The starting design was an antibody Fv aimed at a helix-turn-helix DNA binding domain protein from an unclassified Caudoviricetes virus. All structures and binding changes described here came from computation, and none was measured in the lab.

Target sequence: MKATLNGVEVEGTPEELATLIRTYSEPTAPQSVSSRLTPKQAEVYHALQQFSNGAHYSLVAEATGLEAGVVNSRLNDIVKSYSDKLIQRIGSGVFKVVG

Starting Fv, numbered sequentially along each chain: VH: QVQLPESGPRLVKPSETLSLTCSVSGESISSDYYSWTWIRQHPGKGLEWIGNIQYDGFTLYSPSLKTRLTISIDTSKNQFYLRLNSATAADTAVYYCARARLLLSRGGYLGSSLDVWGQGTTVTVSS VL: DIVMTQSPLSLPVTPGEPASISCRSSQSLLVIKGYSALDWYLQKPGQSPQLLIYLASKRASGVPDRFSGSGSGTYFTLKISRVEAEDVGVYYCMQNLGGTLTFGQGTKVEIK

Predicted structure:
């Protein structure tokens, strides 16, 4: 049995082609914008994400075991690097994950 | 006791810039626990949030005013400022500054409350 | 944008009687269980607004206990158990979820 998938001819059993079509035709899950974060940035991002309306960076520091100044610096770096699309600042030392 | 007197010209001509100063007394404007807020009230109408600023210069603006609006801060003078460009008669209002207390908890950020208000200053935009 | 809708817009009252004002938001203001980002303010005639209630139900310092707030999520109520003459003015609810603030249109309370 032959089929065309995205301009490429493929051949297989009906079941093989159905599996291939589902796999190939499923949208690649868009890579999360947060997957562009460094491991150090991701650590503070995911900790902040646990607070539905955001948190002060000292609370994120407590949750991660990191020094507060380090957490504040990393959160501000994410705000700047992603133009508020991943994390927005909403108060003095207060950050929230967008979305 | 904390006070937030507003000052600036009471009459502004159309197309000119509306400029106000809020002088913070009784405490330092440099605080991790507050943000500094502008609100206005048109004649016979309700309250409208304009925007706020933190002591390091970070601002948040009302979307409806954002294109004409600048809020700035001078921590050495313990003051923050409102500039609204291209004034029209629709900008005639009483302008308030206010202190927003950040509500922080073990469960995170809970919101902000305007716990201290200035006395308000009337600005008229007219020829 | 979060839209805040108050009811009623005008509320004539008799001193000594209870009063109730409602506020509805276009989206949930719930932050965590037991806490909603909703404030109530009173502007007495000729005065600046003053904070009455924060987090939907907590009285600000110096506010008499005849004022109480309740509600969660999208619907909130301010109650005055026994109205006094000094309680006249315009009452505003305000959402403070996230970075922007939005007031309701106000409820004018006046002696009938």
């Amino acid at each position: 049995m032959k089929a065309t998938l995205n301009g490429v001819e493929v051949e297989g059993t009906p079941e093989e082609l159905a599996t291939l079509i589902r796999t190939y035709s499923e949208p690649t899950a868009p890579q999360s914008v947060s997957s562009r974060l460094t491991p150090k940035q991701a650590e503070v991002y995911h900790a902040l994400q646990q607070f539905s309306n955001g948190a002060h960076y000292s609370l994120v520091a407590e949750a991660t075991g990191l020094e507060a100044g380090v957490v504040n610096s990393r959160l501000n770096d994410i705000v700047k690097s992603y133009s508020d699309k991943l994390i927005q600042r909403i108060g003095s030392g207060v950050f929230k994950v967008v979305g | 006791q904390v006070q937030l007197p507003e000052s600036g010209p009471r009459l502004v001509k159309p197309s000119e810039t509306l400029s106000l100063t809020c002088s913070v007394s009784g405490e330092s404007i440099s605080s991790d626990y507050y943000s500094w807020t502008w609100i206005r009230q048109h004649p016979g109408k309700g309250l409208e949030w304009i925007g706020n600023i933190q002591y390091d210069g970070f601002t948040l603006y009302s979307p409806s005013l954002k294109t004409r609006l600048t809020i700035s801060i001078d921590t050495s003078k313990n003051q923050f400022y409102l500039r609204l460009n291209s004034a029209t008669a629709a900008d005639t209002a009483v302008y308030y500054c206010a202190r927003a207390r950040l509500l922080l908890s073990r469960g995170g950020y809970l919101g902000s409350s305007l716990d201290v208000w200035g006395q308000g200053t009337t600005v008229t935009v007219s020829s | 944008d979060i839209v805040m809708t108050q009811s009623p817009l005008s509320l004539p009252v008799t001193p000594g009687e209870p009063a109730s004002i409602s506020c509805r938001s276009s989206q949930s203001l719930l932050v965590i269980k037991g806490y909603s980002a909703l404030d109530w303010y009173l502007q007495k005639p000729g005065q600046s607004p003053q904070l009455l209630i924060y987090l939907a139900s907590k009285r600000a310092s110096g506010v008499p206990d005849r004022f109480s707030g309740s509600g969660s999520g999208t619907y909130f109520t301010l109650k005055i158990s026994r109205v006094e003459a000094e309680d006249v003015g315009v009452y505003y609810c305000m959402q403070n979820l996230g970075g922007t603030l939005t007031f309701g249109q106000g409820t004018k309370v006046e002696i009938k």

The heavy chain did most of the work, centering on the target's strand and loop from Arg89 to Val94. Its Ser31 and Asp32 hydrogen-bonded to target Ser92, while its Gln54 and Leu102 rested against target Gly91 and Ser92. Heavy-chain Asp56 formed a salt bridge with target Arg89, Phe58 lay against the same arginine, and Leu60 covered target Ile90. In CDR-H3, Leu104 met target His56, Arg106 paired with target Glu62, and Tyr109 spanned target Asn53, Gly54, Ile90 and Val94. Light-chain Val31 and Leu97 sat by target Asn53.

The first mutant, heavy-chain L110K, scored below the starting design and was dropped. Leu110 in CDR-H3 had only grazed target Asn53, and lysine found no lasting partner. Contacts made by heavy-chain Asp32 and Tyr109 and light-chain Val31 also disappeared, so the leucine may have supported the surrounding loops.

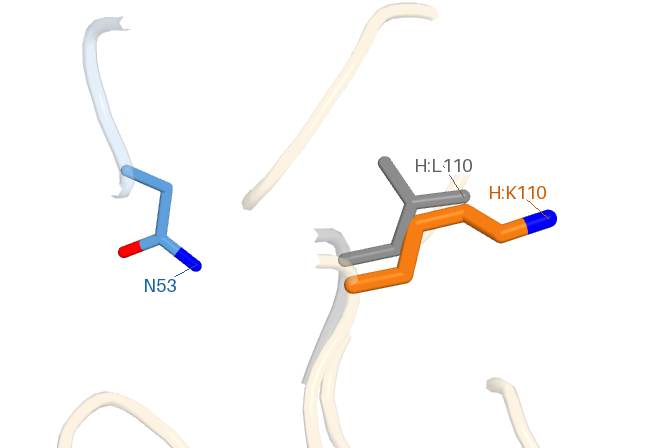
Heavy-chain L110K near target Asn53, with the old side chain in gray, the new one in orange and target residues in blue. Here and below, any dashes link polar atoms that lie close in one sampled model; the description keeps to bonds found in a majority of the models.

Heavy-chain D32H raised the predicted affinity and became the running best. In CDR-H1, aspartate had bonded only to target Ser92. Histidine made backbone hydrogen bonds with target His56 and Ser92, and both bonded to and leaned against target Tyr57. Nearby, heavy-chain Tyr33 and Tyr34 gained contacts with target His56 and Ser92, respectively. A ring that can also hydrogen-bond probably suited this aromatic, polar patch, outweighing a few losses elsewhere.

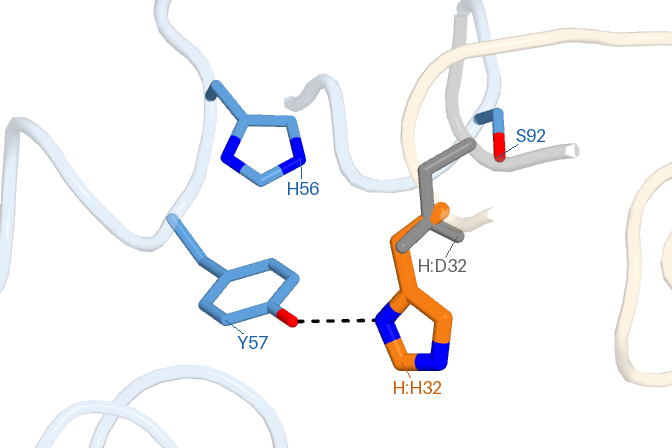
Heavy-chain D32H with target His56, Tyr57 and Ser92.

Light-chain G98E left the prediction essentially unchanged and was not kept. The CDR-L3 glycine had brushed target Ile90, whereas glutamate formed a salt bridge with target Lys96. Such pairs can bring little net gain, because both charges must give up some bound water.

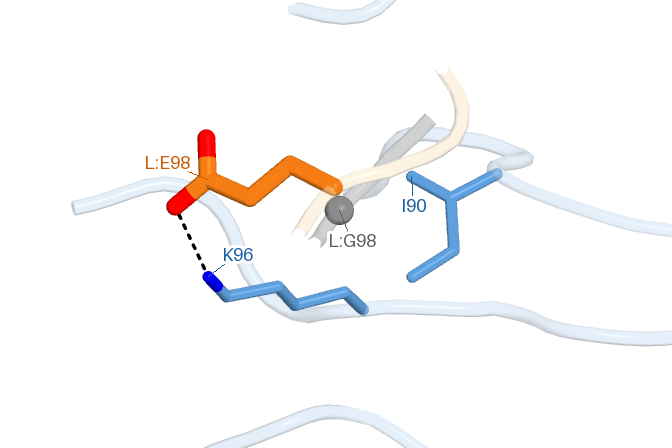
Light-chain G98E with target Ile90 and Lys96.

Heavy-chain H32D/Q54E scored about level with the running best and was set aside. Restoring aspartate at 32 removed the bonds to target His56 and Tyr57. In CDR-H2, glutamate stayed against target Gly91 and Ser92, trading glutamine's hydrogen bonds with Arg89 and Gly91 for one to the Ser92 backbone. Since histidine had been expected to help, Glu54 may have offset its loss.

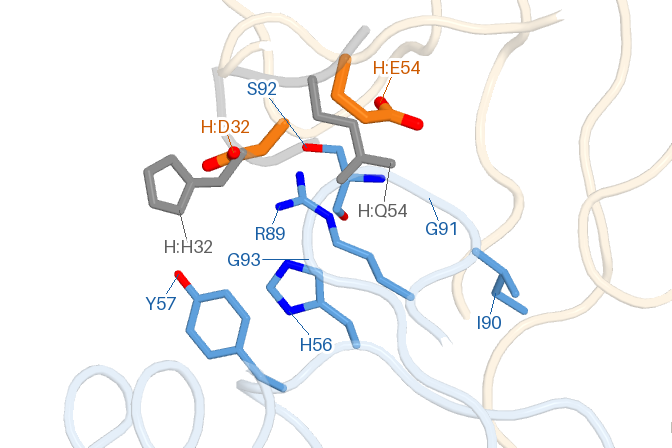
Heavy-chain H32D/Q54E with target His56, Tyr57 and Arg89 through Gly93.

Heavy-chain L60V/Y109M with light-chain G99L came out far behind in the prediction and was discarded. The complex could not be modelled reliably, so the new contacts were unknown. All three original residues had bordered target Ile90, although light-chain Gly99 only faintly. Reshaping that hydrophobic contact from several sides may have spoiled the fit, but no one mutation could be blamed.

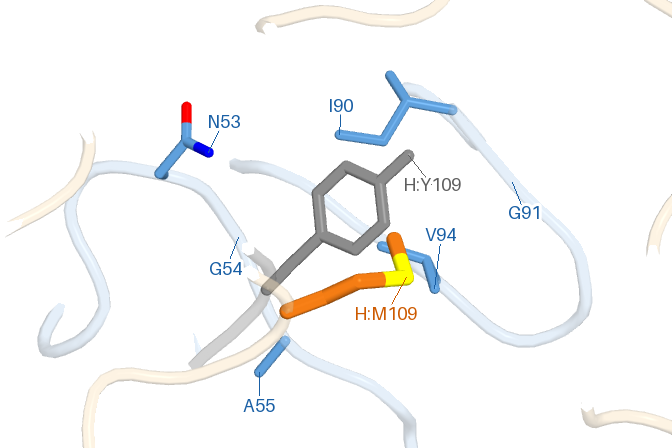
Heavy-chain Y109M, laid onto the earlier design's pose, with target Asn53, Gly54, Ile90 and Val94.

Heavy-chain L102F was computed to be strongly unfavorable and was rejected. Leucine in CDR-H3 had nestled against target Ser92 and Val94, while the phenylalanine mutant had no dependable placement. The rigid ring was probably too bulky so close to the target's loop.

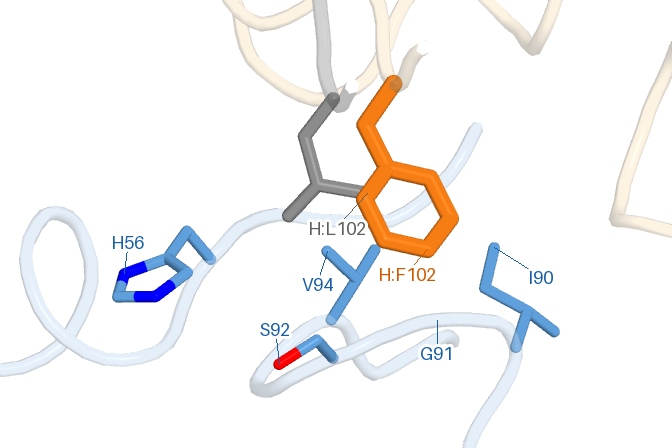
Heavy-chain L102F with target Gly91, Ser92 and Val94.

Heavy-chain Y34K/L60R with light-chain G98S scored far below the running best and was abandoned. Its binding mode was uncertain. Heavy-chain Tyr34 had made a backbone hydrogen bond with target Ser92, and Leu60 had covered target Ile90, which light-chain Gly98 just reached. Two added positive charges near a face bearing Arg89 and Lys96 were a plausible cause, though neither was tested alone.

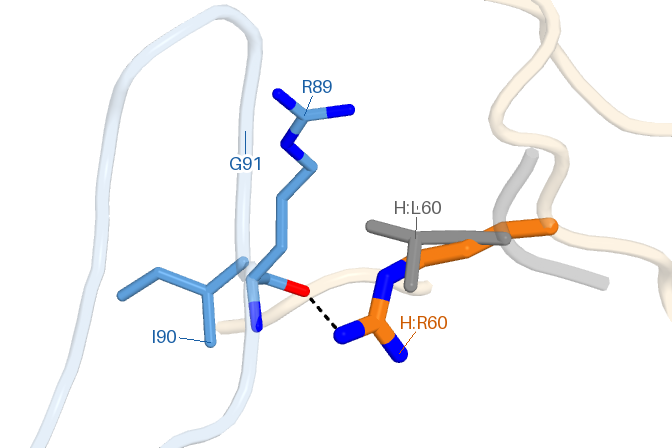
Heavy-chain L60R with target Arg89, Ile90 and Gly91.

With heavy-chain F58Q, predicted affinity was much lower, and phenylalanine was retained. Glutamine in CDR-H2 still touched target Arg89, but the Fv shifted. Heavy-chain His32 lost its bonds to target His56 and Tyr57, while the light chain gained contacts at target Asn53. An aromatic face is a good partner for arginine, and this one probably helped set the Fv's orientation.

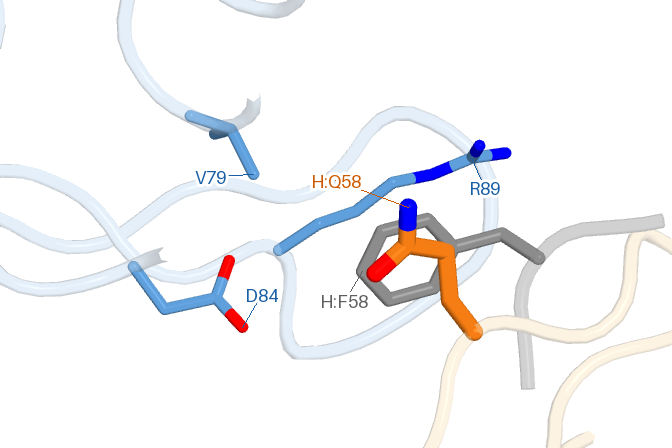
Heavy-chain F58Q with target Val79, Asp84 and Arg89.

Heavy-chain Q54D with light-chain I32N/G98D came out ahead in the prediction, and all three mutations were carried forward. Heavy-chain Asp54 replaced glutamine's hydrogen bond to target Arg89 with a salt bridge and also bonded to the target's Ser92 backbone. Light-chain Asp98 paired with target Lys96. In CDR-L1, Asn32 skimmed target Ser52 and Asn53, where isoleucine had held no contact. Charge matching likely contributed, but the credit could not be divided, and a similar bridge from light-chain Glu98 had changed little.

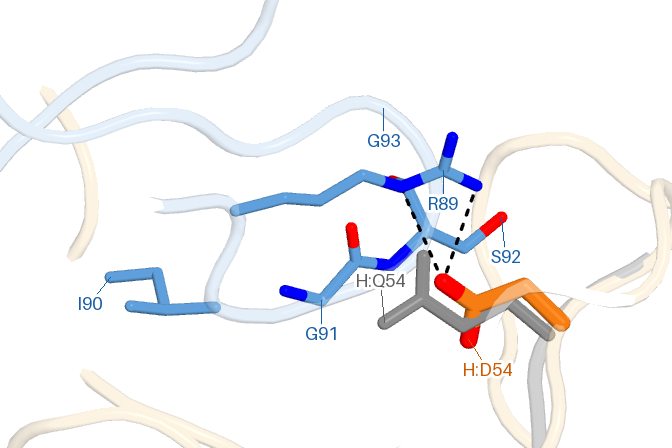
Heavy-chain Q54D with target Arg89 through Gly93.

Heavy-chain S31A with light-chain G99R made no clear difference to the prediction and was not adopted. In CDR-L3, arginine went beyond glycine's faint contact, lying along target Gln88 and Ile90 and forming a salt bridge with target Asp84. Meanwhile, heavy-chain position 31 lost its bond to target Ser92, and neighboring His32 lost its hydrogen bonds. The gains and losses may have cancelled.

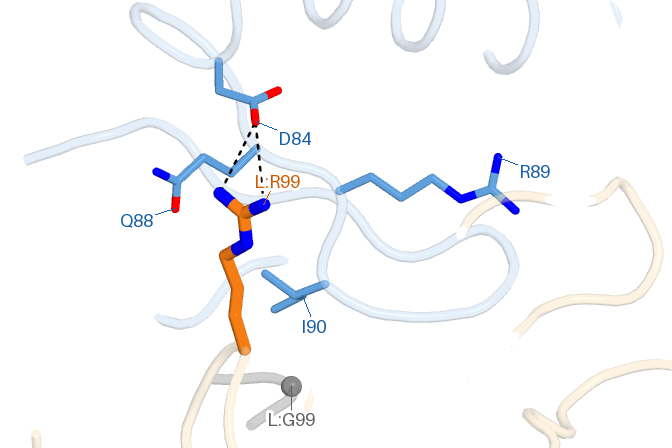
Light-chain G99R with target Asp84, Gln88, Arg89 and Ile90, the old binder laid onto the new pose.

Heavy-chain Y33D/Y109W was expected to hurt binding, so the running best stood. Tryptophan preserved tyrosine's contacts with target Gly54, Ile90 and Val94 and added Asn53. Aspartate at 33, however, gave up the contact with target His56, and heavy-chain Ser31 and His32 lost hydrogen bonds. This pattern suggested a loosened CDR-H1, without clearing the tryptophan.

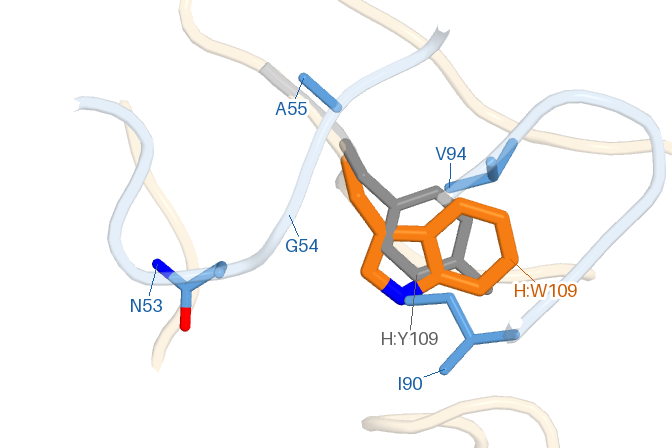
Heavy-chain Y109W with target Asn53, Gly54, Ile90 and Val94.

Heavy-chain R106Y/G107I/Y109W fell far behind in the prediction and went no further. Tyrosine at 106 forfeited the salt bridge with target Glu62 and instead met the target's N-terminal region, including Val10, Glu11 and Leu17. Isoleucine at 107, like glycine, only grazed target Phe51, and Trp109 kept most of tyrosine's contacts. The new contacts may have been a poor exchange for the charge pair, though no mutation was isolated.

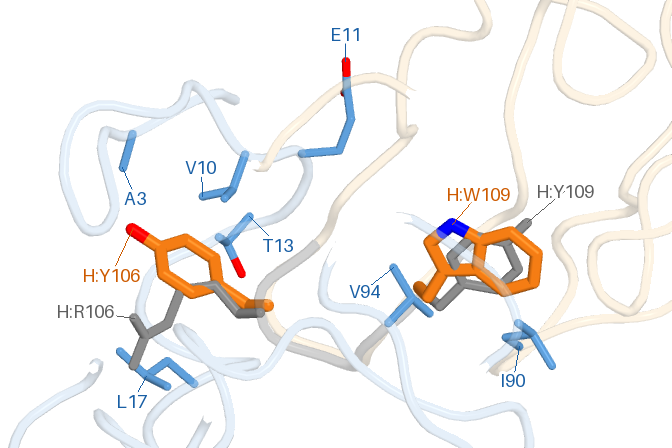
Heavy-chain R106Y/Y109W with target Val10, Glu11, Leu17, Ile90 and Val94, the old binder laid onto the new pose.

Heavy-chain L102Q with light-chain N96G scored above the running best and replaced it. Glutamine kept leucine's contacts with target Ser92 and Val94, extended to Gly91, and hydrogen-bonded to the Ser92 backbone. A flexible side chain with a polar tip plausibly fitted where phenylalanine had not. Light-chain position 96 held no contact before or after, but glycine could have contributed through the shape of CDR-L3.

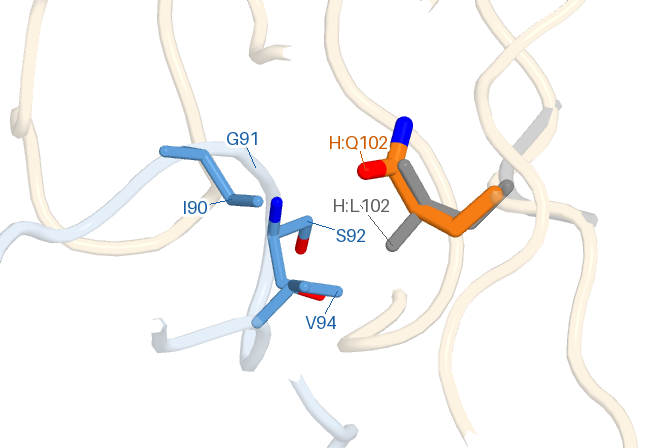
Heavy-chain L102Q with target Ile90, Gly91, Ser92 and Val94.

For heavy-chain H32V/D56F, predicted affinity dropped sharply, and the mutant was rejected. No trustworthy arrangement of the complex emerged. Valine could not supply histidine's side-chain hydrogen bonding near target Tyr57, and phenylalanine could not reproduce aspartate's salt bridge with target Arg89. Either loss, or both, could have been responsible.

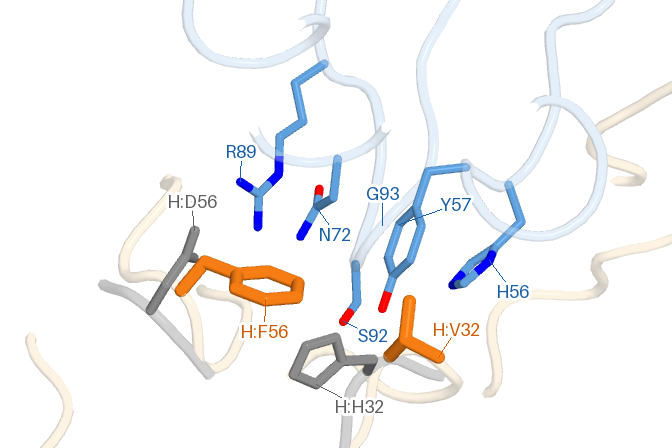
Heavy-chain H32V/D56F, laid onto the earlier design's pose, with target His56, Tyr57, Arg89 and Ser92.

Heavy-chain S35N/S105V/G108I was computed to be unfavorable and was not kept. Asparagine at 35 lost serine's hydrogen bond to the target's Ser92 backbone. In CDR-H3, Val105 lost a slight contact with target Leu59, and Ile108 touched the target only lightly, as glycine had. Despite some new contacts elsewhere, heavy-chain His32 and Tyr33 let go of target His56. The larger side chains may have displaced the loops.

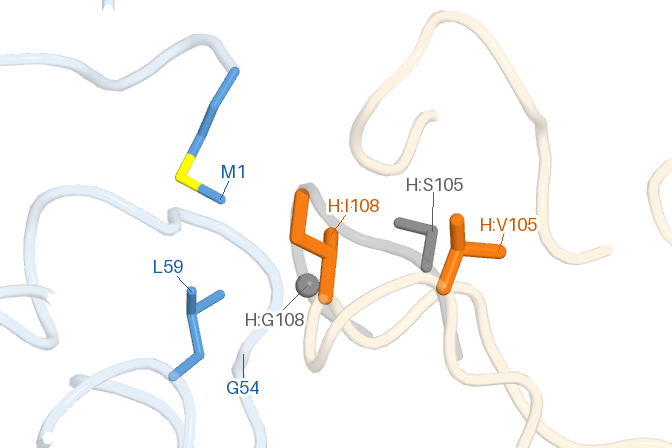
Heavy-chain S105V/G108I with target Met1, Gly54 and Leu59, the old binder laid onto the new pose.

The best design overall carried heavy-chain D32H/Q54D/L102Q and light-chain I32N/N96G/G98D. Its predicted affinity was far higher than that of the starting design, and its interface was modelled with confidence.

Final sequence: VH: QVQLPESGPRLVKPSETLSLTCSVSGESISSHYYSWTWIRQHPGKGLEWIGNIDYDGFTLYSPSLKTRLTISIDTSKNQFYLRLNSATAADTAVYYCARARQLLSRGGYLGSSLDVWGQGTTVTVSS VL: DIVMTQSPLSLPVTPGEPASISCRSSQSLLVNKGYSALDWYLQKPGQSPQLLIYLASKRASGVPDRFSGSGSGTYFTLKISRVEAEDVGVYYCMQGLDGTLTFGQGTKVEIK

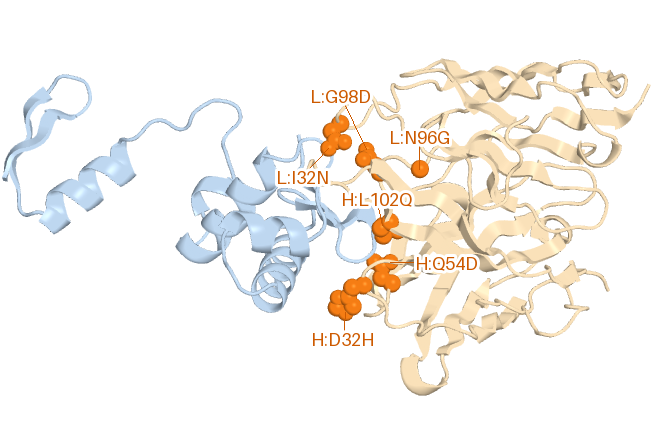
The final complex, with the target in pale blue, the binder in pale orange and side chains that differ from the start as orange spheres.

The predictions favored a binder that surrounded the target's Ser92 loop with compact or flexible hydrogen-bonding side chains, such as heavy-chain Ser35, Asp54 and Gln102. Target Arg89 was best served by two aspartates, at heavy-chain 54 and 56, plus an aromatic ring at 58. Target His56 and Tyr57 suited the rings of heavy-chain His32 and Tyr33, while target Ile90 and Val94 took hydrophobic cover from heavy-chain Leu60 and Tyr109. Salt bridges from heavy-chain Arg106 to target Glu62 and from light-chain Asp98 to target Lys96 completed the interface, although adding a charge pair did not guarantee a gain. The predictions argued against a bulky ring at heavy-chain 102, losing the ring at 58, or lysine at 110. Less certainly, because those mutations came in groups, they also disfavored positive charge at heavy-chain 34 and 60 and hydrophobic replacements for the interface's polar partners.